Engineer: How does a binder cover a patch of greasy helical side chains while satisfying the charges and exposed backbone around it? That is the problem on this glycosyl transferase family 3 N-terminal domain-containing protein from Flavobacteriaceae.

The target sequence is MDTHSNILKYKHLGIYTQNENVVYMREDCHVCISEGFEALTRIRISNANKSIVASLNVLNSDILLPNEIGLSDAAAKKLNVSPNDTLYVSHLEPIESLSHVRAKIYNQKLDYSAFNEIITDIVEGDYSNIHLSAFITACAGDRLDIDEISDLTKAMIASVSK

The starting 88-residue minibinder is DKDKLEQLGKILTAYVKELEKLVEEVENKSSDEIKEAFKEFRKSLISYLEQVMKYAETKDHKEFKEAFQFLLLLALKFLQAMKEYKNQ

Computed backbone of the complex, before any changes:
């Protein structure tokens, strides 16, 4: 998908949300309209070097121009943006590893490859808190055998070494 | 399985050594939140290693699995902190 048409200019708003990544866009923003982004959805914001996932807040005020995008202070710090920087907006790709989480919820045995996919997506920041809670719960109690504990341990260790 | 536990013990022992280096590194370079996440994970990893080492003798399945569950919770927090540390 061509993400260059989804370009907005960063405007510093000075909005403190503690550690929450929030993105602000106008209701009449061309990108919001063309991509069908709606409030409270999670979307990807990126520049040349970095990307983050943020929750969309839709504005209907003049604190942003239609071609501008705002970020919470936490989000702006993570992207290391300066005023007027160009930011790209995109939909989140489907998280394919969630099929493994669902399988584990139904008490199926996972192998190393499945755990590695889950851990990789977690490290990349693709999992929401709800997804993380589902994974931890799926692995609770007696739901993992010793093979699975070993494989998940190895996957977690491998992700750090990267 | 005795062979898998022995393999885990070796892997975890090596990783504890690497984690000690990382904890020392972040002590002088990072926010309190990152430092705490690394230290908590270290503590949980050492506890899990202890359970792995004695599981063949004790057969305390509940203690072993509880140590792993605690490790898993802290590992997810640690992995996110590690990504933030690498990006600063």
């Amino acid at each position: 998908m061509d993400t260059h048409s989804n370009i907005l200019k960063y405007k510093h708003l000075g909005i403190y949300t503690q550690n929450e990544n929030v993105v602000y866009m106008r209701e009449d923003c061309h990108v919001c309209i063309s991509e069908g982004f709606e409030a409270l959805t999670r979307i990807r914001i990126s520049n040349a070097n970095k990307s983050i996932v943020a929750s969309l807040n839709v504005l209907n005020s003049d604190i942003l121009l239609p071609n501008e995008i705002g970020l919470s202070d936490a989000a702006a710090k993570k992207l290391n943006v300066s005023p007027n920087d160009t930011l790209y907006v995109s939909h989140l790709e489907p998280i394919e590893s969630l099929s493994h989480v669902r399988a584990k919820i139904y008490n199926q045995k996972l192998d190393y490859s499945a755990f590695n996919e889950i851990i990789t997506d977690i490290v990349e920041g693709d999992y929401s808190n709800i997804h993380l809670s589902a994974f931890i719960t799926a692995c609770a109690g007696d739901r993992l055998d010793i093979d699975e504990i070993s494989d998940l341990t190895k996957a977690m260790i491998a992700s750090v070494s990267k | 399985d005795k062979d898998k536990l022995e393999q885990l013990g070796k892997i975890l022992t090596a990783y504890v050594k690497e984690l000690e280096k990382l904890v020392e590194e972040v002590e002088n370079k990072s926010s309190d939140e990152i430092k705490e996440a690394f230290k908590e994970f270290r503590k949980s990893l050492i506890s899990y290693l202890e359970q792995v080492m004695k599981y063949a003798e004790t057969k305390d399945h509940k203690e072993f699995k509880e140590a792993f569950q605690f490790l898993l919770l802290l590992a997810l927090k640690f992995l996110q902190a590690m990504k933030e540390y690498k990006n600063q």

Analyst: All structures here are computed, and every verdict on binding is a prediction from a modelled interface, not a measurement. Each step changes the parent, meaning the best binder so far, and is compared with it.

Engineer: Could Lys86Gln boost binding?

Analyst: No, it is predicted to reduce binding. In the binder's third helix, Lys86 hydrogen-bonds to the backbone of target Val160 and Lys162. The variant cannot be placed reliably, so losing those bonds is only a possible cause.

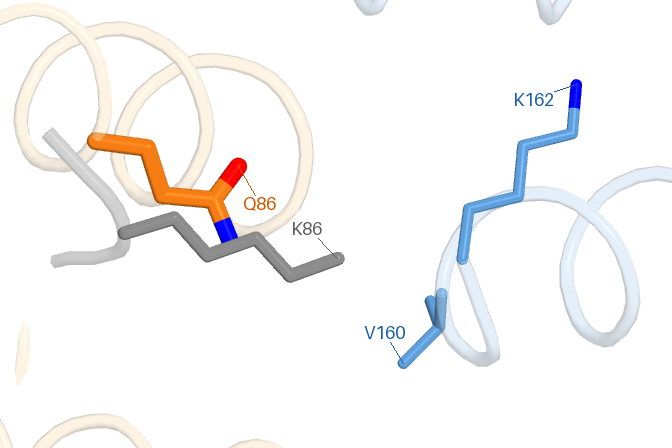
Lys86Gln beside target Val160 and Lys162, with the old side chain gray, the new one orange and target residues blue. Throughout, dashed lines are the polar contacts of just the one model drawn; a bond that most other predictions lack is treated as absent in the text.

Engineer: Does Lys65His+Phe68Thr compromise binding relative to the parent?

Analyst: No, it's a predicted improvement, and becomes the parent. In helix 3, Lys65's salt bridge to target Asp142 and backbone bond to Leu144 give way to histidine packing against Gly141 and Asp142. Thr68 keeps target Ile149 but loses Leu144, Leu152 and Met156. This step alone cannot divide the credit.

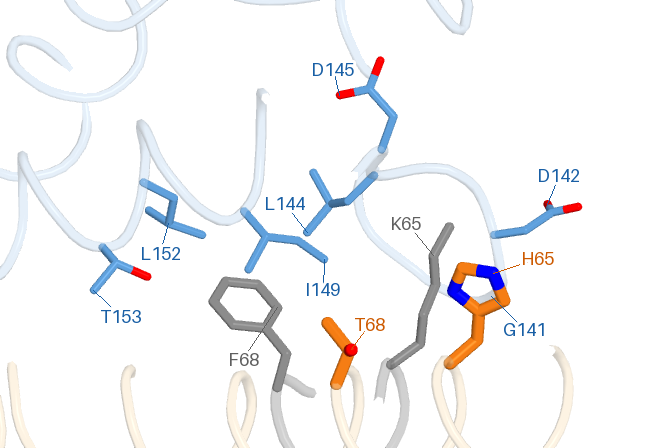
Lys65His+Phe68Thr near target Gly141, Asp142, Leu144, Ile149 and Leu152.

Engineer: Does Leu12Ile+Phe41Leu+Phe64Tyr hurt binding?

Analyst: Yes, predicted binding suffers badly. In the parent, Leu12 grazes target Thr153, Phe41 meets target Met156, and Phe64 rests on target Ile149. With all three helices changed and no dependable pose, the cause is unclear.

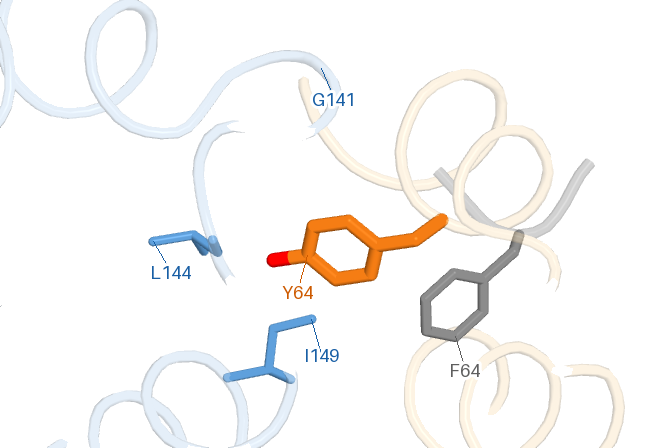
Phe64Tyr near target Gly141, Leu144 and Ile149.

Engineer: Is Leu5Phe+Phe64Tyr neutral for binding?

Analyst: No, it's predicted to be very detrimental, with no trustworthy pose. The parent's Leu5 and Phe64 touch target Ile146 and Ile149, respectively. Tyr64 recurs from the previous step, so its hydroxyl may suit this greasy spot poorly, but neither step tests it alone.

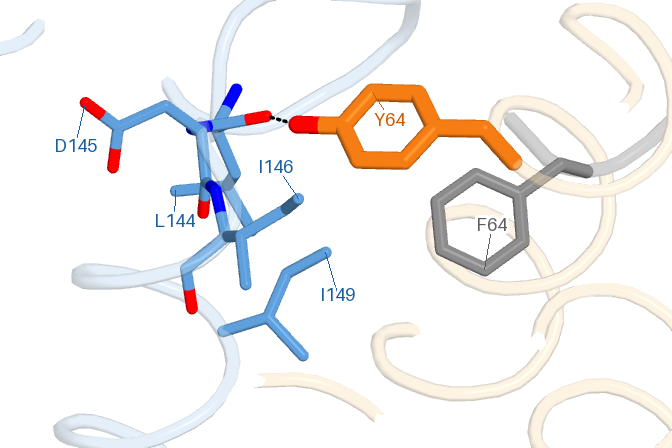
Phe64Tyr near target Leu144, Asp145, Ile146 and Ile149.

Engineer: With Tyr15Gln, would the complex be more or less stable?

Analyst: Far less stable, by prediction. From helix 1, Tyr15 spans target Thr153, Met156, Ile157 and Val160, while glutamine reaches only Ile157. A smaller, polar side chain probably covers this largely hydrophobic stretch poorly.

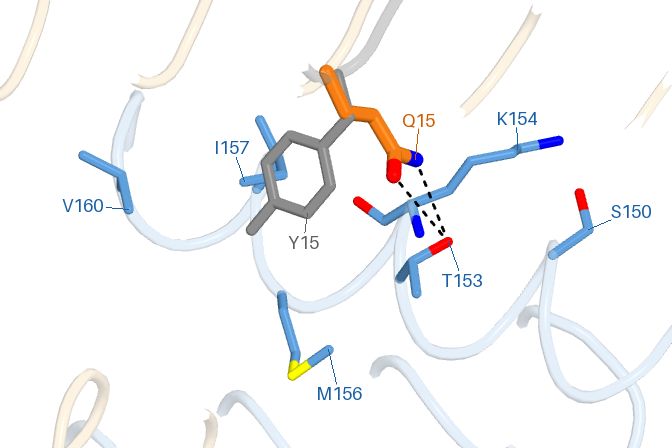
Tyr15Gln facing target Thr153, Met156, Ile157 and Val160.

Engineer: Could Lys4Gly+Leu12Gln+Tyr15His strengthen binding?

Analyst: No, it is expected to weaken binding greatly. No reliable pose shows why. Glycine cannot keep Lys4's salt bridge to target Asp147, and binder positions 12 and 15 become more polar near target Thr153, so any of the three could contribute.

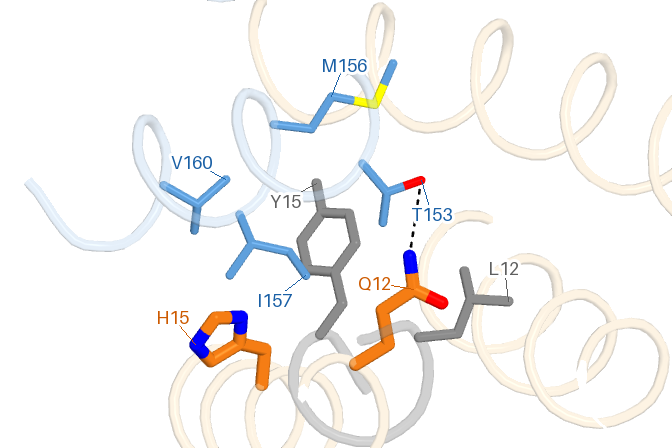
Leu12Gln+Tyr15His near target Thr153, Met156, Ile157 and Val160.

Engineer: Does Thr68Phe compromise binding?

Analyst: No, modelled binding improves, and this is the new parent. Threonine touches only target Ile149, whereas the restored ring also reaches Leu144 and Leu152, probably filling that hydrophobic corner better. Only Lys65His now differs from the start, which credits histidine with the earlier gain.

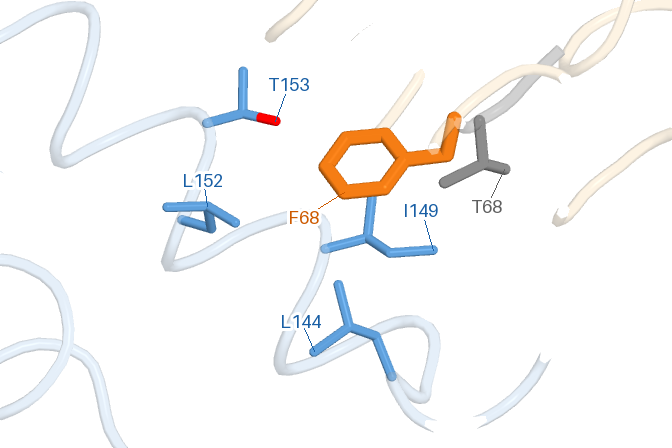
Thr68Phe among target Leu144, Ile149, Leu152 and Thr153.

Engineer: Does Tyr55Val+Gln69His+Gln80Arg hurt binding?

Analyst: Yes, severely in the prediction, and the pose is uncertain. The parent's Gln69 hydrogen-bonds to the backbone of target Ile136 and Ala140, while Gln80 just brushes target Leu132 and Tyr55 has no steady partner. Position 69 is a plausible suspect, though not isolated here.

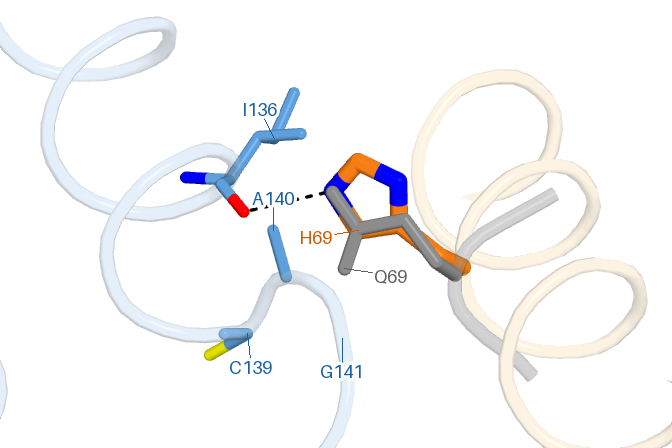
Gln69His near target Ile136, Cys139, Ala140 and Gly141.

Engineer: Is Gln69Ile a neutral change?

Analyst: No, it's expected to be highly detrimental. Isoleucine lies against target Cys139 and Ala140, but both backbone hydrogen bonds disappear. That suggests nonpolar packing cannot replace the amide where this target helix ends.

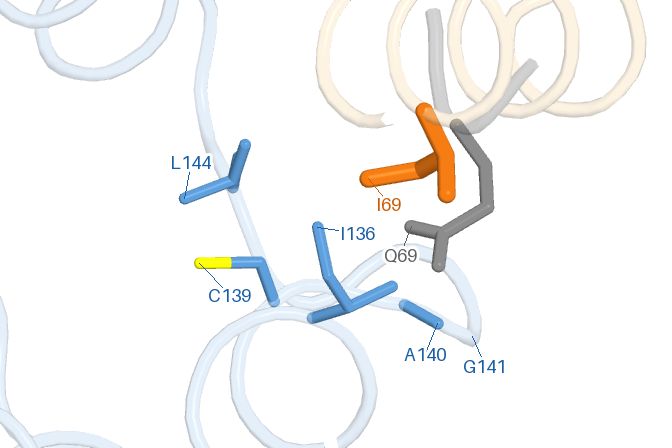
Gln69Ile near target Ile136, Cys139 and Ala140.

Engineer: Would Lys4Phe+Glu18Ile make the complex more or less stable?

Analyst: Much less stable, as modelled. Phenylalanine cannot form Lys4's salt bridge with target Asp147, while the parent's Glu18 only skims target Val160 and Ser161. The lost charge pair may matter, but there is no credible pose to confirm it.

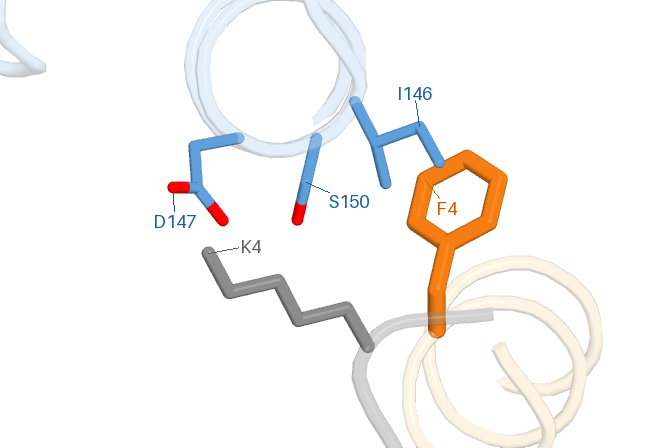
Lys4Phe beside target Ile146, Asp147 and Ser150.

Engineer: Could Lys83Arg boost binding?

Analyst: No, predicted binding stays level, so the parent stands. Arginine keeps the hydrogen bond to target Val123's backbone, loses the one to Glu124, and leans against Glu124 and Gly125. Either long, positive side chain seems acceptable.

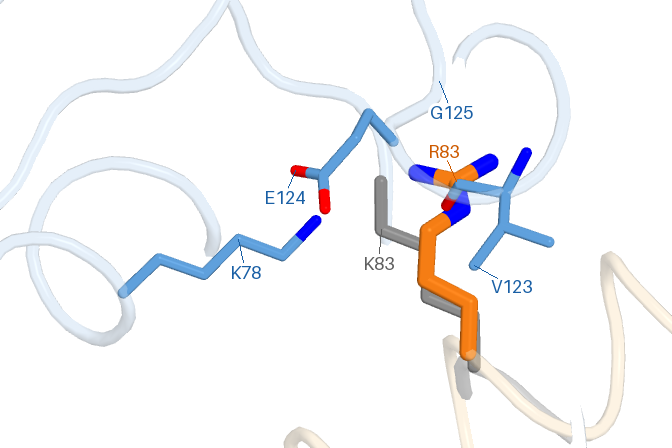
Lys83Arg near target Val123, Glu124 and Gly125.

Engineer: Does Ile11Asp+Glu50Asn compromise binding?

Analyst: Yes, it's predicted to. Binder Ile11 covers target Ser150, Thr153 and Lys154, whereas aspartate offers just a hydrogen bond to Ser150. Binder position 50 has no lasting target contact either way, so lost packing at 11 is the likelier cause.

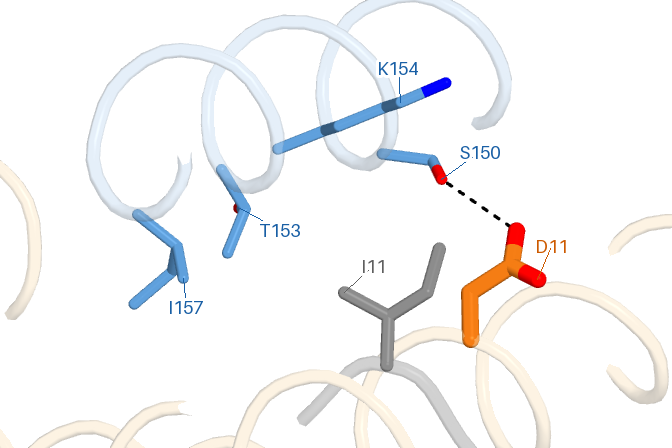
Ile11Asp facing target Ser150, Thr153 and Lys154.

Engineer: Does Tyr15Leu+Leu71Met+Lys83Arg hurt binding?

Analyst: No, it helps predicted binding, and all three changes enter the parent. Leu15 retains tyrosine's contacts with target Thr153, Met156 and Ile157. Met71 reaches target Met156, where Leu71 has no steady contact. Arg83 sits against target Val123 and Glu124 without lysine's backbone bonds. Since Lys83Arg alone is about neutral, the gain plausibly comes from hydrophobic fit at 15, 71 or both.

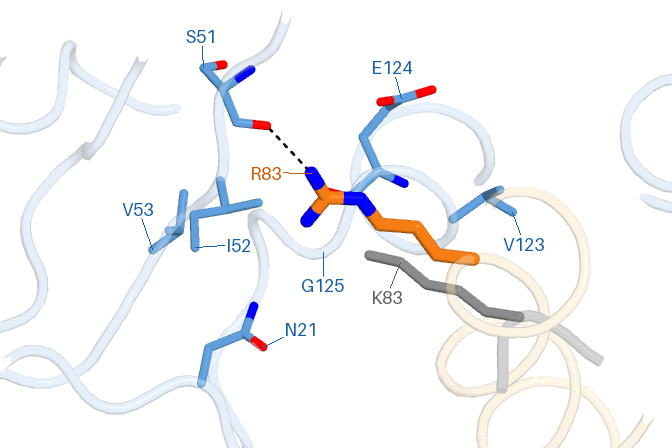
Lys83Arg with target Val123, Glu124, Gly125 and their neighbours.

Engineer: Is Glu33Asn neutral as far as binding goes?

Analyst: Yes, neutral by prediction, and it is not kept. Neither side chain at this helix 2 position holds a contact with the target, which fits the result.

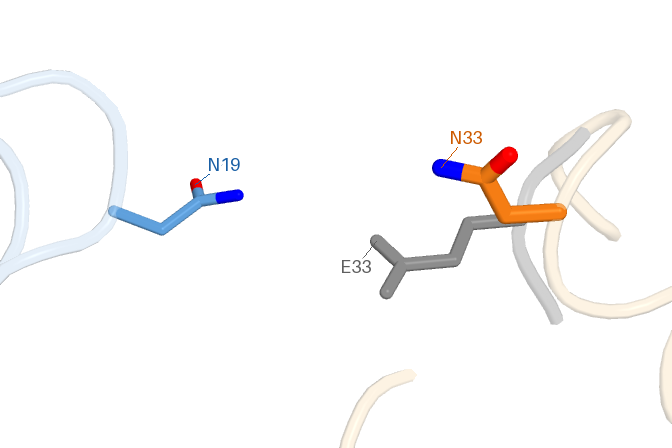
Glu33Asn shown with target Asn19.

Engineer: If Ile11Asp+Lys86Gln went in, would the complex be more or less stable?

Analyst: Less stable, as computed. Asp11 gives up target Ser150, Thr153 and Lys154 for Ile157. Gln86 loses the backbone bond to target Lys162 and hardly reaches it. Both changes appear in earlier setbacks, so both may contribute.

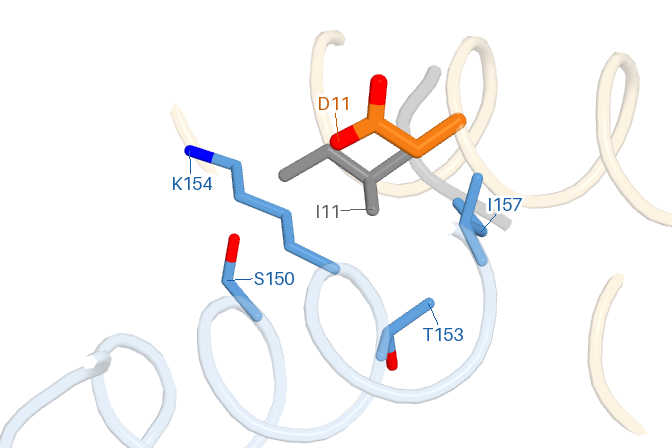
Ile11Asp near target Ser150, Thr153, Lys154 and Ile157.

Engineer: Could Ile11Met+Glu33Asp+Phe68Leu improve binding?

Analyst: No, predicted binding drops sharply. Met11 loses target Thr153, Leu68 loses target Leu144, and binder position 33 still makes no steady contact. The shorter reach at 68 echoes threonine there, although the effects cannot be separated.

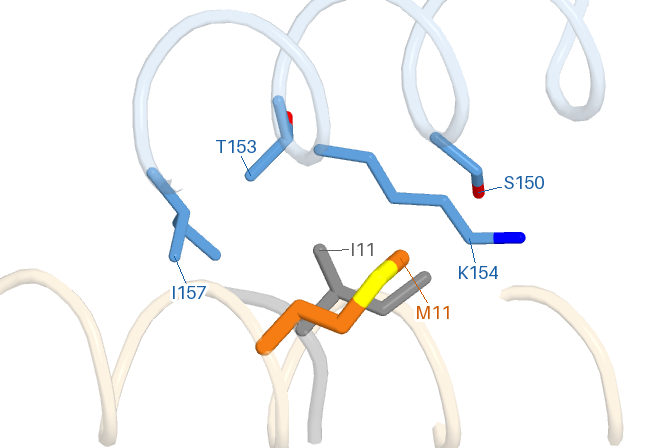
Ile11Met facing target Ser150, Thr153 and Lys154.

Engineer: Does Phe78Tyr+Leu79Met+Gln80Arg compromise binding relative to the parent?

Analyst: No, it's predicted to match the parent, which stays. Met79 keeps target Val123 and Met156 and trades Ile119 for Val160. Arg80 swaps a backbone bond to target Tyr127 for packing against Ile122. Binder position 78 has no consistent partner either way. The exchanges may simply balance.

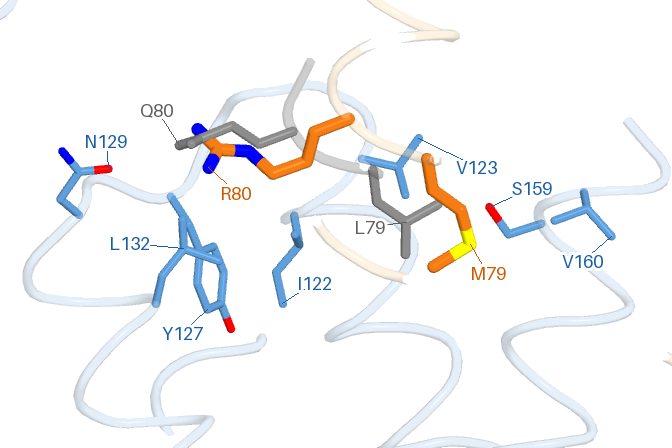
Leu79Met+Gln80Arg near target Ile122, Val123, Tyr127 and Val160.

Engineer: Which design is best overall?

Analyst: The one carrying Tyr15Leu+Lys65His+Leu71Met+Lys83Arg. Its interface is confidently modelled, and its predicted binding is far better than the start's.

Its sequence is DKDKLEQLGKILTALVKELEKLVEEVENKSSDEIKEAFKEFRKSLISYLEQVMKYAETKDHKEFHEAFQFMLLLALKFLQAMREYKNQ

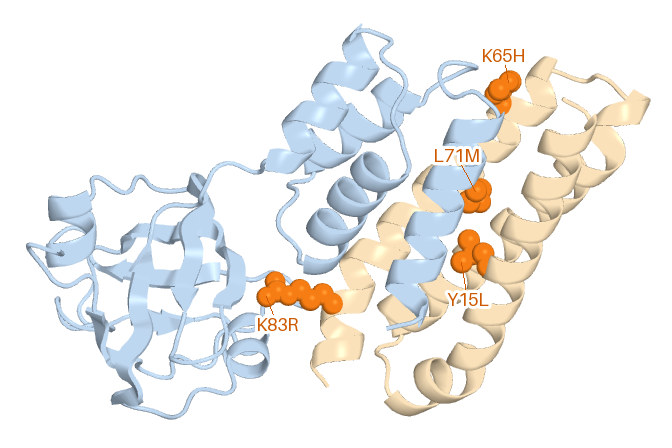
The final complex, with the target pale blue, the binder pale orange and side chains that differ from the start as orange spheres.

Engineer: So what does this target want from a binder?

Analyst: The predictions favor a hydrophobic face built mainly from binder helices 1 and 3. That means Ile11 across target Ser150, Thr153 and Lys154, a sizeable hydrophobic residue at 15 over target Met156 and Ile157, and Phe68 reaching target Leu144 and Ile149. Binder Met71, Leu72, Leu76 and Leu79 extend that face, though their separate contributions are untested.

Around it, they favor particular polar partners: His65 against target Gly141 and Asp142, Gln69 and Lys86 bonding to target backbone, and probably Lys4 paired with target Asp147. Binder position 83 accepts lysine or arginine.

They argue against glutamine at binder positions 15 or 86, isoleucine at 69, and shrinking Phe68. Aspartate at 11 and tyrosine at 64 also look unfavorable, but that evidence comes only from combined changes.